Designing a minibinder against an OmpA family protein

Target, an OmpA family protein from Gammaproteobacteria: MAGLQAGFSAQDLVQALNLMNVYFNTNSNAITADSLEILSRAAEAIKAAPQGTHIEVSGHSDSVGTDQGNLDMSQKRADAVVAKLVELGVQPSSLIAKGYGSSKPIADNATDEGRAKNRRIEFTVQGE

Starting binder: MSLKKKIKRAFRRLLRKHRRKNRNVFFILFILDIFEKADEKDNGEVEKEVEEMMEKFVKKMAA

Structure prediction before any mutation:
């Protein structure tokens, strides 16, 4: 009945996806060349995921600028990552993009290093 | 032999066993790419998490 399963779970995949860093040009949703390279390998891994795998691509910013500007840019960046993965053959139904602006910091916005960590793309397994 | 070198060797053996058309090959190649880039872009924390993930996956595939 069930076909061959991947030897990795959706959670394993997302754990690995969250270890890659996706970078953008300054004040832009243009993905850097280094980031495009690893995204192509990520796309192959996503396509090999268990059937029914759904992933949110979440955009995050540092606290510099306005809340609305950060929401808009983080959404555009998440959209760009999803668009690239779809271009590389990932099913659009497997992905959603959502920007969170500066609402979910993981590091200190008072330092250059912390702000760089907050400017990130995260991946989460969606329910279902 | 260092831990990193042992892990890479184990993954290369998994690649040979599973052939390129196996779905696991794509995931293994992705993990290996992350592992290689961690030495160039990170302060060691990502490398440790990748090593743990690789070890868990190697055990899973060996079972």
């Amino acid at each position: 009945m069930a076909g061959l399963q991947a030897g990795f779970s959706a959670q394993d995949l997302v754990q690995a996806l969250n270890l890659m860093n996706v970078y953008f040009n300054t004040n832009s949703n243009a993905i850097t060349a280094d980031s495009l390279e690893i995204l192509s390998r990520a796309a192959e891994a996503i396509k090999a995921a268990p059937q029914g795998t759904h992933i949110e691509v979440s955009g995050h910013s540092d606290s510099v600028g306005t809340d609305q500007g950060n929401l808009d840019m983080s959404q555009k960046r998440a959209d760009a990552v999803v668009a690239k993965l779809v271009e590389l053959g990932v099913q659009p139904s497997s992905l959603i993009a959502k920007g969170y602006g500066s609402s979910k910091p993981i590091a200190d916005n008072a330092t250059d290093e912390g702000r760089a960590k907050n400017r990130r793309i995260e991946f989460t397994v969606q329910g279902e | 032999m260092s831990l990193k070198k042992k892990i890479k060797r184990a993954f290369r053996r998994l690649l040979r066993k599973h052939r390129r058309k196996n779905r696991n090959v794509f995931f293994i190649l992705f993990i290996l790419d992350i592992f290689e880039k961690a030495d160039e872009k990170d302060n060691g924390e990502v490398e440790k998490e990748v090593e743990e993930m690789m070890e868990k996956f190697v055990k899973k595939m060996a079972a």

All structures and effects on binding here are a prediction model's best guesses, not measurements.

1. The binder's E49, in helix 3, hydrogen-bonds to target Q15 and rests against target L19. Is binding preserved, improved, or reduced following E49Q? Result: Improved, by prediction. Q49 keeps the L19 contact but gives up the hydrogen bond. Among other shifts, binder N24 moves its hydrogen bond from the backbone of target G7 to that of F8. A neutral amide may suit the neighboring leucine better than a charge does. This becomes the working design.

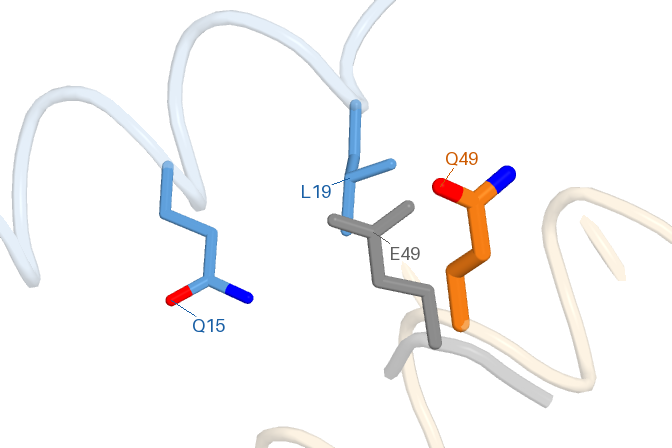
E49Q beside target Q15 and L19, with the old side chain gray, the new one orange and target residues blue. Throughout, dashed lines are the polar contacts of just the one model drawn; a bond that most other predictions lack is treated as absent in the text.

2. In helix 2, binder F27 touches target F8, D12 and A16, while binder F30 nestles among target A16, L17, M20, I38, R41, A42 and A45. What is the verdict on F27H with F30M? Result: Predicted to be highly detrimental, so neither is kept. The binder can no longer be placed reliably. A polar histidine and a flexible methionine probably fill this largely hydrophobic surface poorly, though their effects cannot be separated.

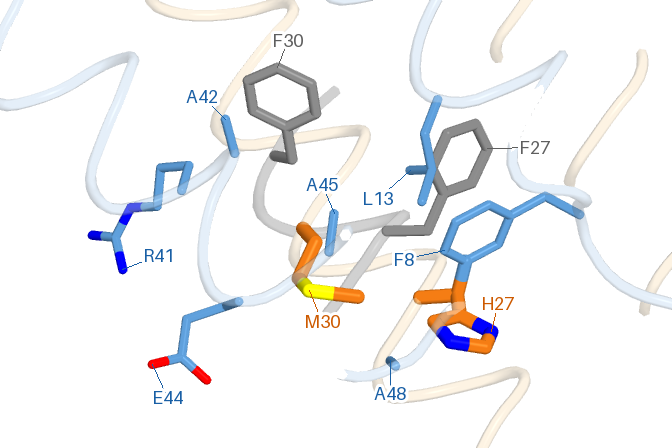
F27H and F30M with target F8, L13, R41, A42, E44, A45 and A48.

3. Binder F26 lies against target E44 and A48, and binder M53 against target Q15, A16 and L19. Is there any binding benefit from F26W with M53F? Result: None. The pair is a predicted liability and is dropped. Both new rings reach the same partners as the old side chains. Their extra bulk may fit less comfortably, but the contacts do not show which is responsible.

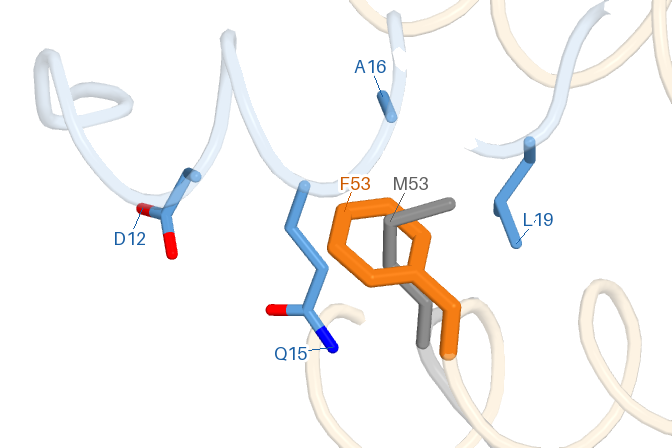
M53F with target D12, Q15, A16 and L19.

4. Binder K17, in helix 1, and H18, in the following loop, make no lasting contact with the target. Is K17R with H18L a neutral change as far as binding goes? Result: No, it is predicted to be beneficial, and both join the working design. Neither new residue engages the target, although binder R23 now leans on target F8. The effect may be indirect, perhaps through the turn that positions helix 2.

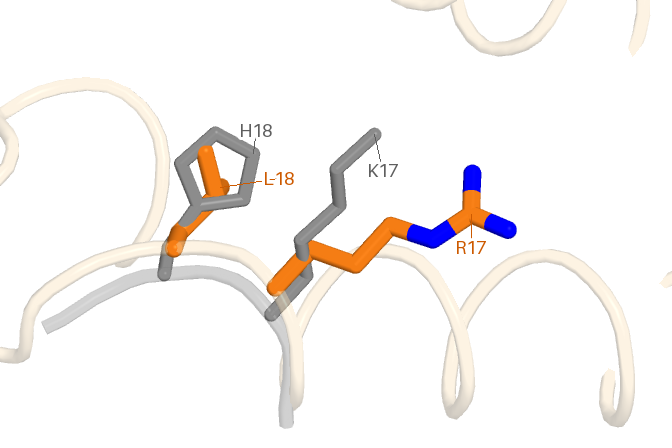
K17R and H18L, with no target residue near enough to draw.

5. Binder K6 in helix 1, N43 in a loop, and E51 and V58 in helix 3 all lie outside the interface. How do K6R, N43D, E51V and V58I together change affinity for the target? Result: They are predicted to raise it, and all four are carried forward. The new residues also stay off the target, so contacts do not explain the gain, and no single substitution can take the credit.

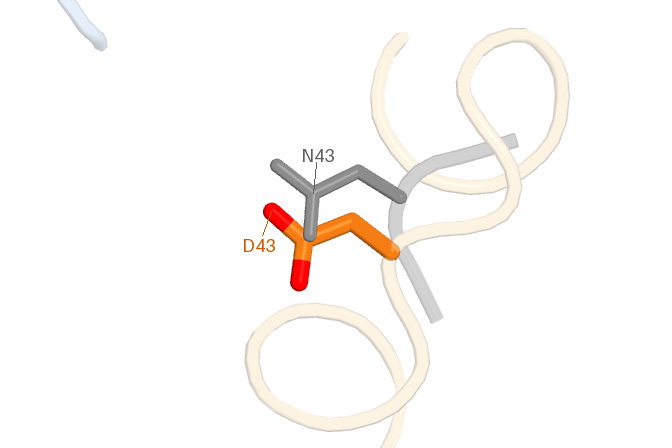
N43D, with no target residue close enough to show.

6. Binder M53, in helix 3, still meets target Q15, A16 and L19. Does M53F alone improve binding, or is it a liability? Result: It is a predicted liability, and methionine stays. F53 keeps those partners and some contacts form elsewhere, but binder R23 stops leaning on target F8, binder Q49 leaves target L19, and binder K60 loses its hydrogen bond to the target G7 backbone. The rigid ring probably shifts the binder where methionine can bend to fit.

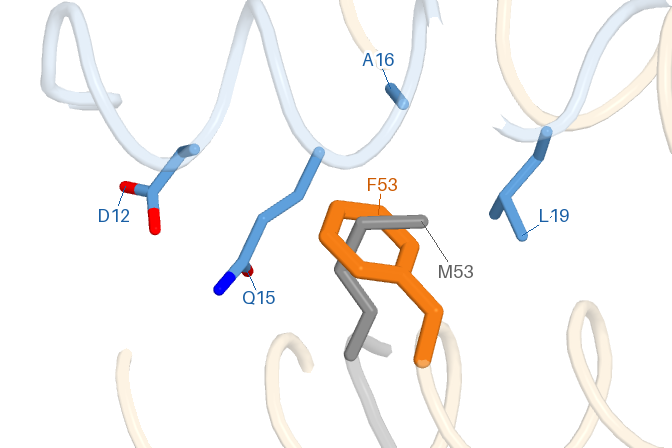
M53F beside target D12, Q15, A16 and L19.

7. Binder R23 hydrogen-bonds to the backbone of target A6, F8 and A48, and binder F30 fills the pocket around target L17, M20 and I38. Binder K60 bonds to the target G7 backbone and pairs with target D12, while binder M61 grazes G7. Is binding preserved, improved, or reduced following R23E, F30Y, K60Q and M61V? Result: Greatly reduced in the prediction, and the set is discarded. No dependable bound arrangement emerges. Reversing one charge, removing another and burying a hydroxyl in a greasy pocket could each contribute.

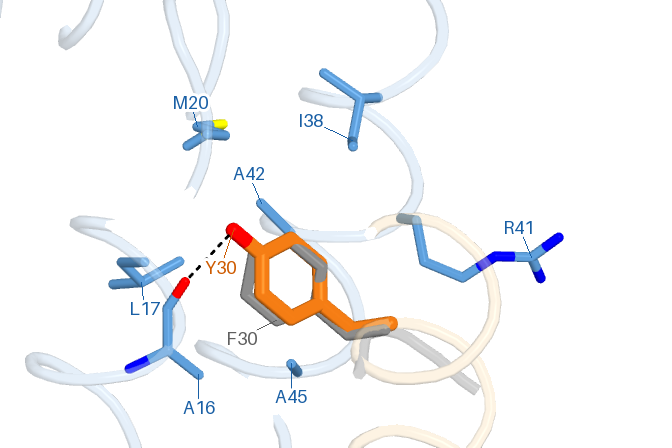
F30Y among target A16, L17, M20, I38, R41, A42 and A45.

8. Besides its backbone hydrogen bonds, binder R23 rests on target F8 and A48. Binder V50 only brushes target L19. What is the verdict on R23D with V50F? Result: Severely detrimental, as modelled, so the working design stands. The binder's position on the target becomes uncertain. A short, negative aspartate cannot donate arginine's hydrogen bonds to backbone carbonyls, which is a plausible cause, though crowding by F50 may also matter.

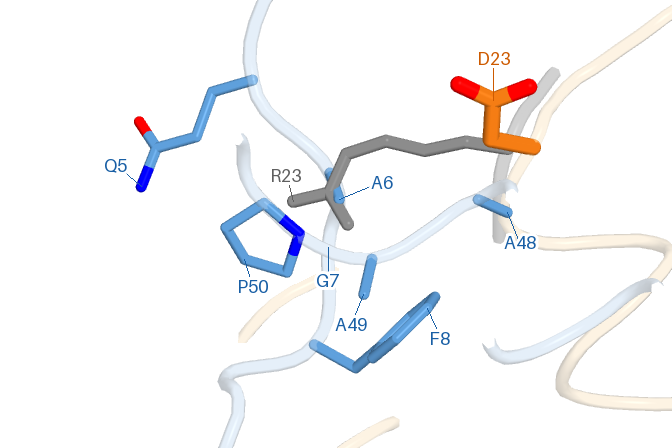
R23D with target Q5, A6, G7, F8, A48, A49 and P50.

9. Binder A62, near the end of helix 3, has no regular partner on the target. Is there any binding benefit from A62L? Result: No predicted benefit and no clear harm, so alanine remains. L62 just skims target M1. A glancing contact between chain ends probably buries too little surface to matter.

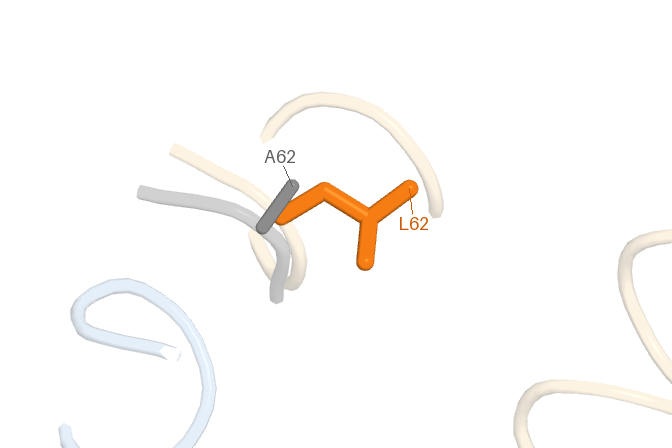
A62L, with no target residue within drawing range.

10. Binder V50, in helix 3, only just reaches target L19. Is V50L a neutral change as far as binding goes? Result: No, it brings a predicted benefit and enters the working design. L50 settles against L19, and binder I34 gains a contact with target M20. Leucine's extra carbon probably closes a gap between hydrophobic side chains.

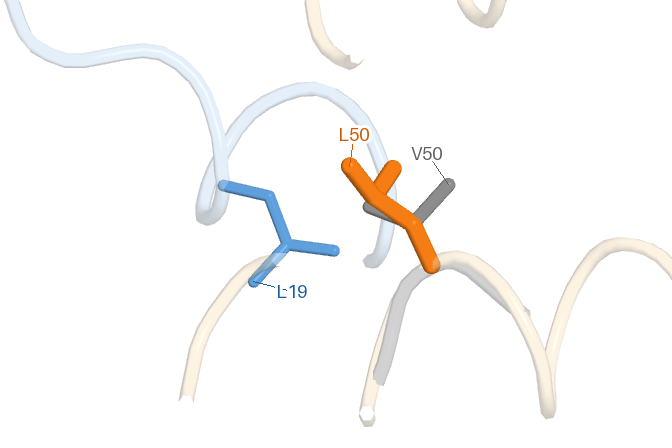
V50L beside target L19.

11. With L50 one helical turn away, binder M53 now contacts target Q15 and A16. How does M53F change affinity in this setting? Result: It is expected to lower it sharply and is not adopted. F53 touches target D12 and Q15 but leaves A16. Binder F57 comes off target G7, although binder F27 gains target L13 and A16. The larger residue at binder position 50 may leave even less room for a ring.

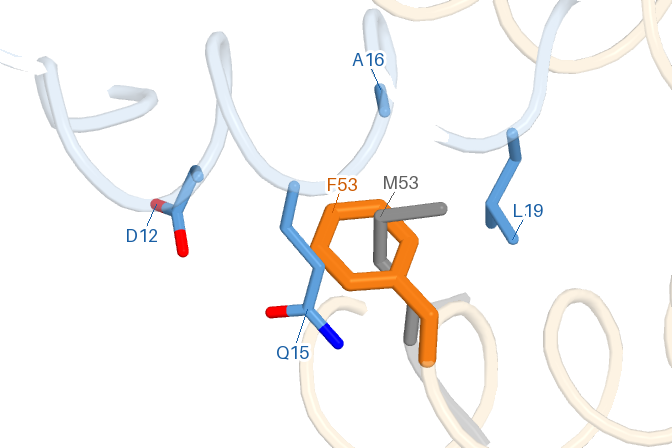
M53F shown with target D12, Q15, A16 and L19.

12. Along helix 2, binder R23 bonds to the backbone of target A6 and F8, binder F26 covers target E44 and A48, and binder D33 forms a salt bridge with target R41. Binder E36 has no stable target partner. Do R23P, F26L, D33E and E36D improve binding, or are they a liability? Result: They are a large predicted liability, and none is kept. P23 touches A6 without arginine's hydrogen bonds, and binder N24 loses its bond to F8. L26 keeps the same partners and D36 stays clear. E33 touches target I38 and R41 but loses the salt bridge and approaches the like-charged target E37. Lost polar bonds and repulsion probably add to any cost of the smaller L26.

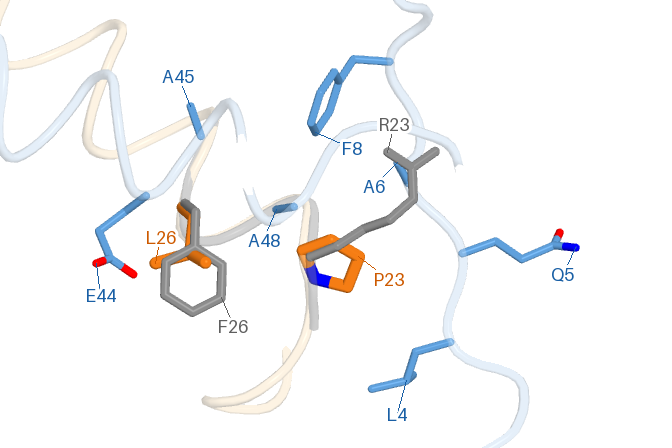
R23P and F26L with target L4, Q5, A6, F8, E44, A45 and A48.

13. Binder F26 sits on target E44 and A48, and its neighbor F27 on target F8 and D12. Is binding preserved, improved, or reduced following F26M with F27M? Result: Predicted binding is much reduced, so both rings stay. The methionines retain those partners, and M27 adds target L13 and A16, while binder F57 loses target G7. Flat, rigid rings may pack more snugly here than flexible chains, even chains that touch more residues.

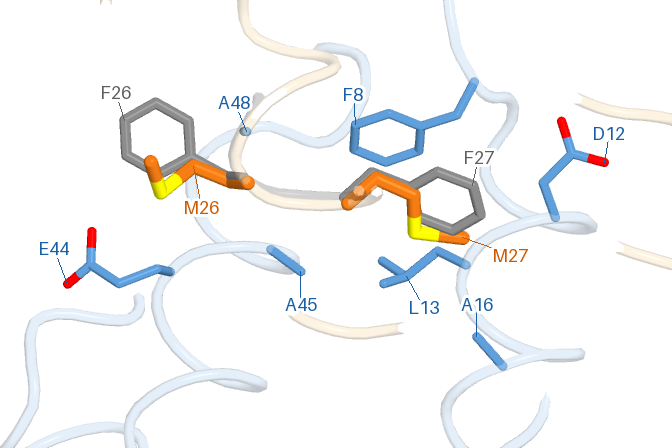
F26M and F27M with target F8, D12, L13, A16, E44, A45 and A48.

14. The ring of binder F26 spans target E44 and A48, a helical turn apart. What is the verdict on F26L alone? Result: Detrimental, by prediction, and it is set aside. L26 reaches both residues and binder F27 gains target A16, but binder R23 slips off A48. Leucine probably covers this stretch of helix less fully, suggesting that hydrophobicity alone is not enough.

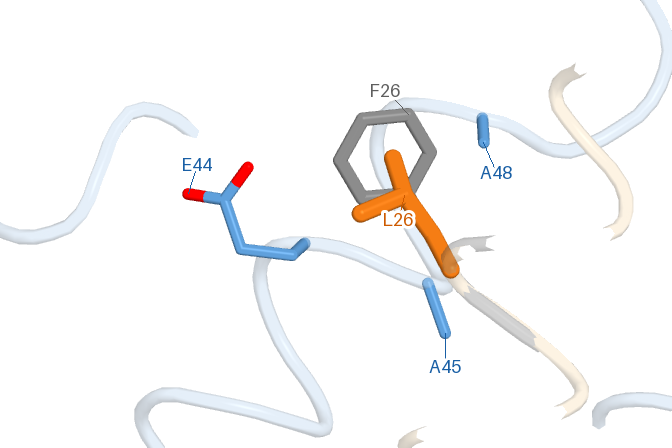
F26L beside target E44, A45 and A48.

15. Binder M61, late in helix 3, makes only faint contact with target G7. Is there any binding benefit from M61I? Result: None. It is a computed liability, and methionine is retained. I61 grazes target A6 and G7, while binder F57 loses its contact with G7. Branching close to the backbone may disturb how this helix end meets the target's loop.

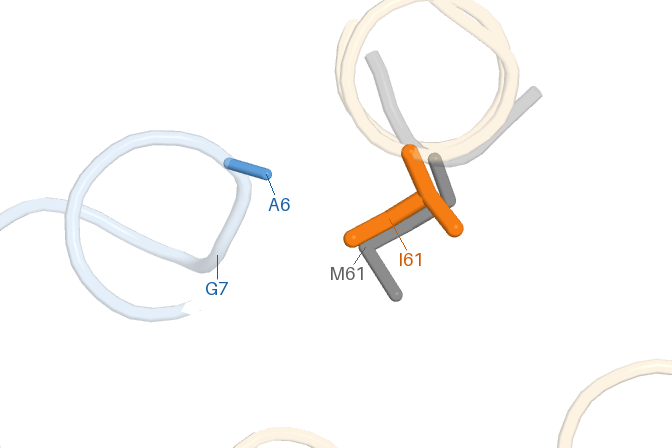
M61I near target A6 and G7.

16. Binder D33 pairs its charge with target R41, and binder M53 lies on target Q15 and A16. Is D33S with M53F a neutral change as far as binding goes? Result: No, it is predicted to be very detrimental and is rejected. S33 loses the salt bridge and scarcely reaches target I38 and R41. F53 adds target D12, and binder F57 again leaves target G7. Since M53F alone is already very costly in design 11, the price of D33S remains unknown.

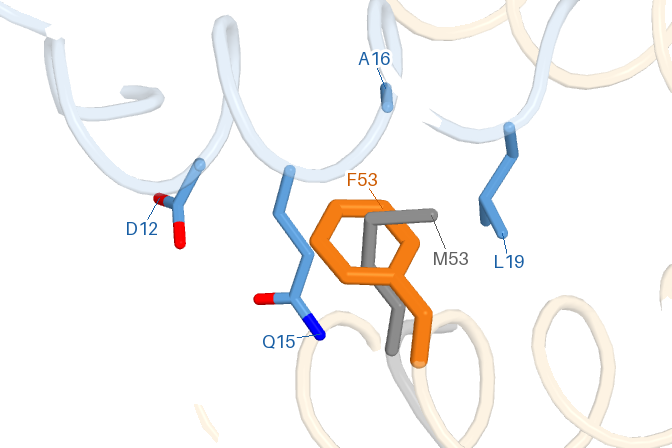
M53F next to target D12, Q15, A16 and L19.

17. Binder L29, in helix 2, rests against target R41. How does L29I change affinity for the target? Result: Predicted affinity is about unchanged, and leucine stays. I29 makes the same contact, so either isomer seems able to lie along the arginine side chain.

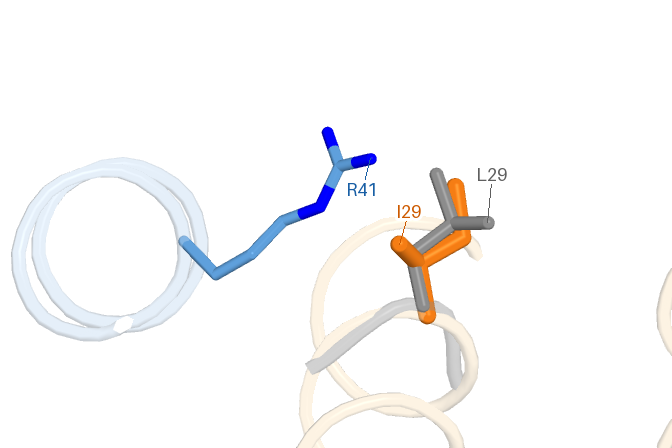
L29I beside target R41.

The best overall is design 10, which carries K6R, K17R, H18L, N43D, E49Q, V50L, E51V and V58I. Its interface is modelled with confidence, and it is predicted to bind far better than the starting binder.

Final sequence: MSLKKRIKRAFRRLLRRLRRKNRNVFFILFILDIFEKADEKDDGEVEKQLVEMMEKFIKKMAA

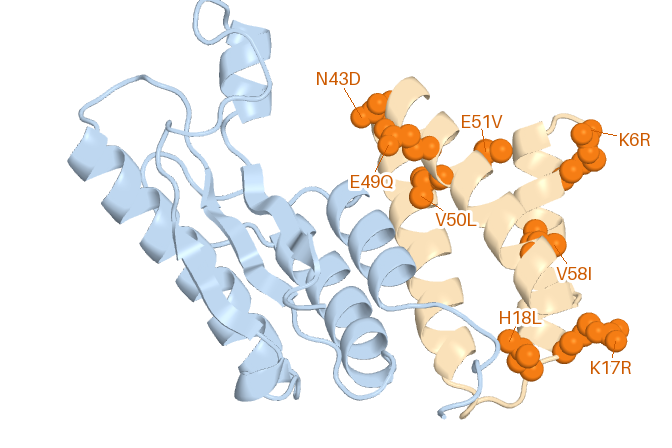
The final complex, with the target pale blue, the binder pale orange and side chains that differ from the start as orange spheres.

For this target, the predictions favor an aromatic face on binder helix 2: F30 in the pocket around target L17, M20 and I38, F27 against target F8, and F26 across target E44 and A48. Only F26 is tested alone, and there the ring beats leucine. On helix 3, they favor a neutral Q49 and a hydrophobic L50 beside target L19, with a flexible M53 over target Q15 and A16.

Around this core, the favored design keeps binder R23, N24 and K60 hydrogen-bonded to the backbone of the target loop from A6 to F8. It also matches charges: binder D33 with target R41, binder K37 with target D34 and E37, and binder K60 with target D12. The individual value of these polar contacts is untested.

The predictions argue against phenylalanine at binder position 53, isoleucine at 61, and combinations that replace R23 or the helix 2 phenylalanines. Several poorer designs gain new contacts while disturbing existing ones, notably binder F57 on target G7, so touching more residues is no guarantee. Binder positions 29 and 62 tolerate the substitutions tried, and changes away from the interface can also improve predicted binding.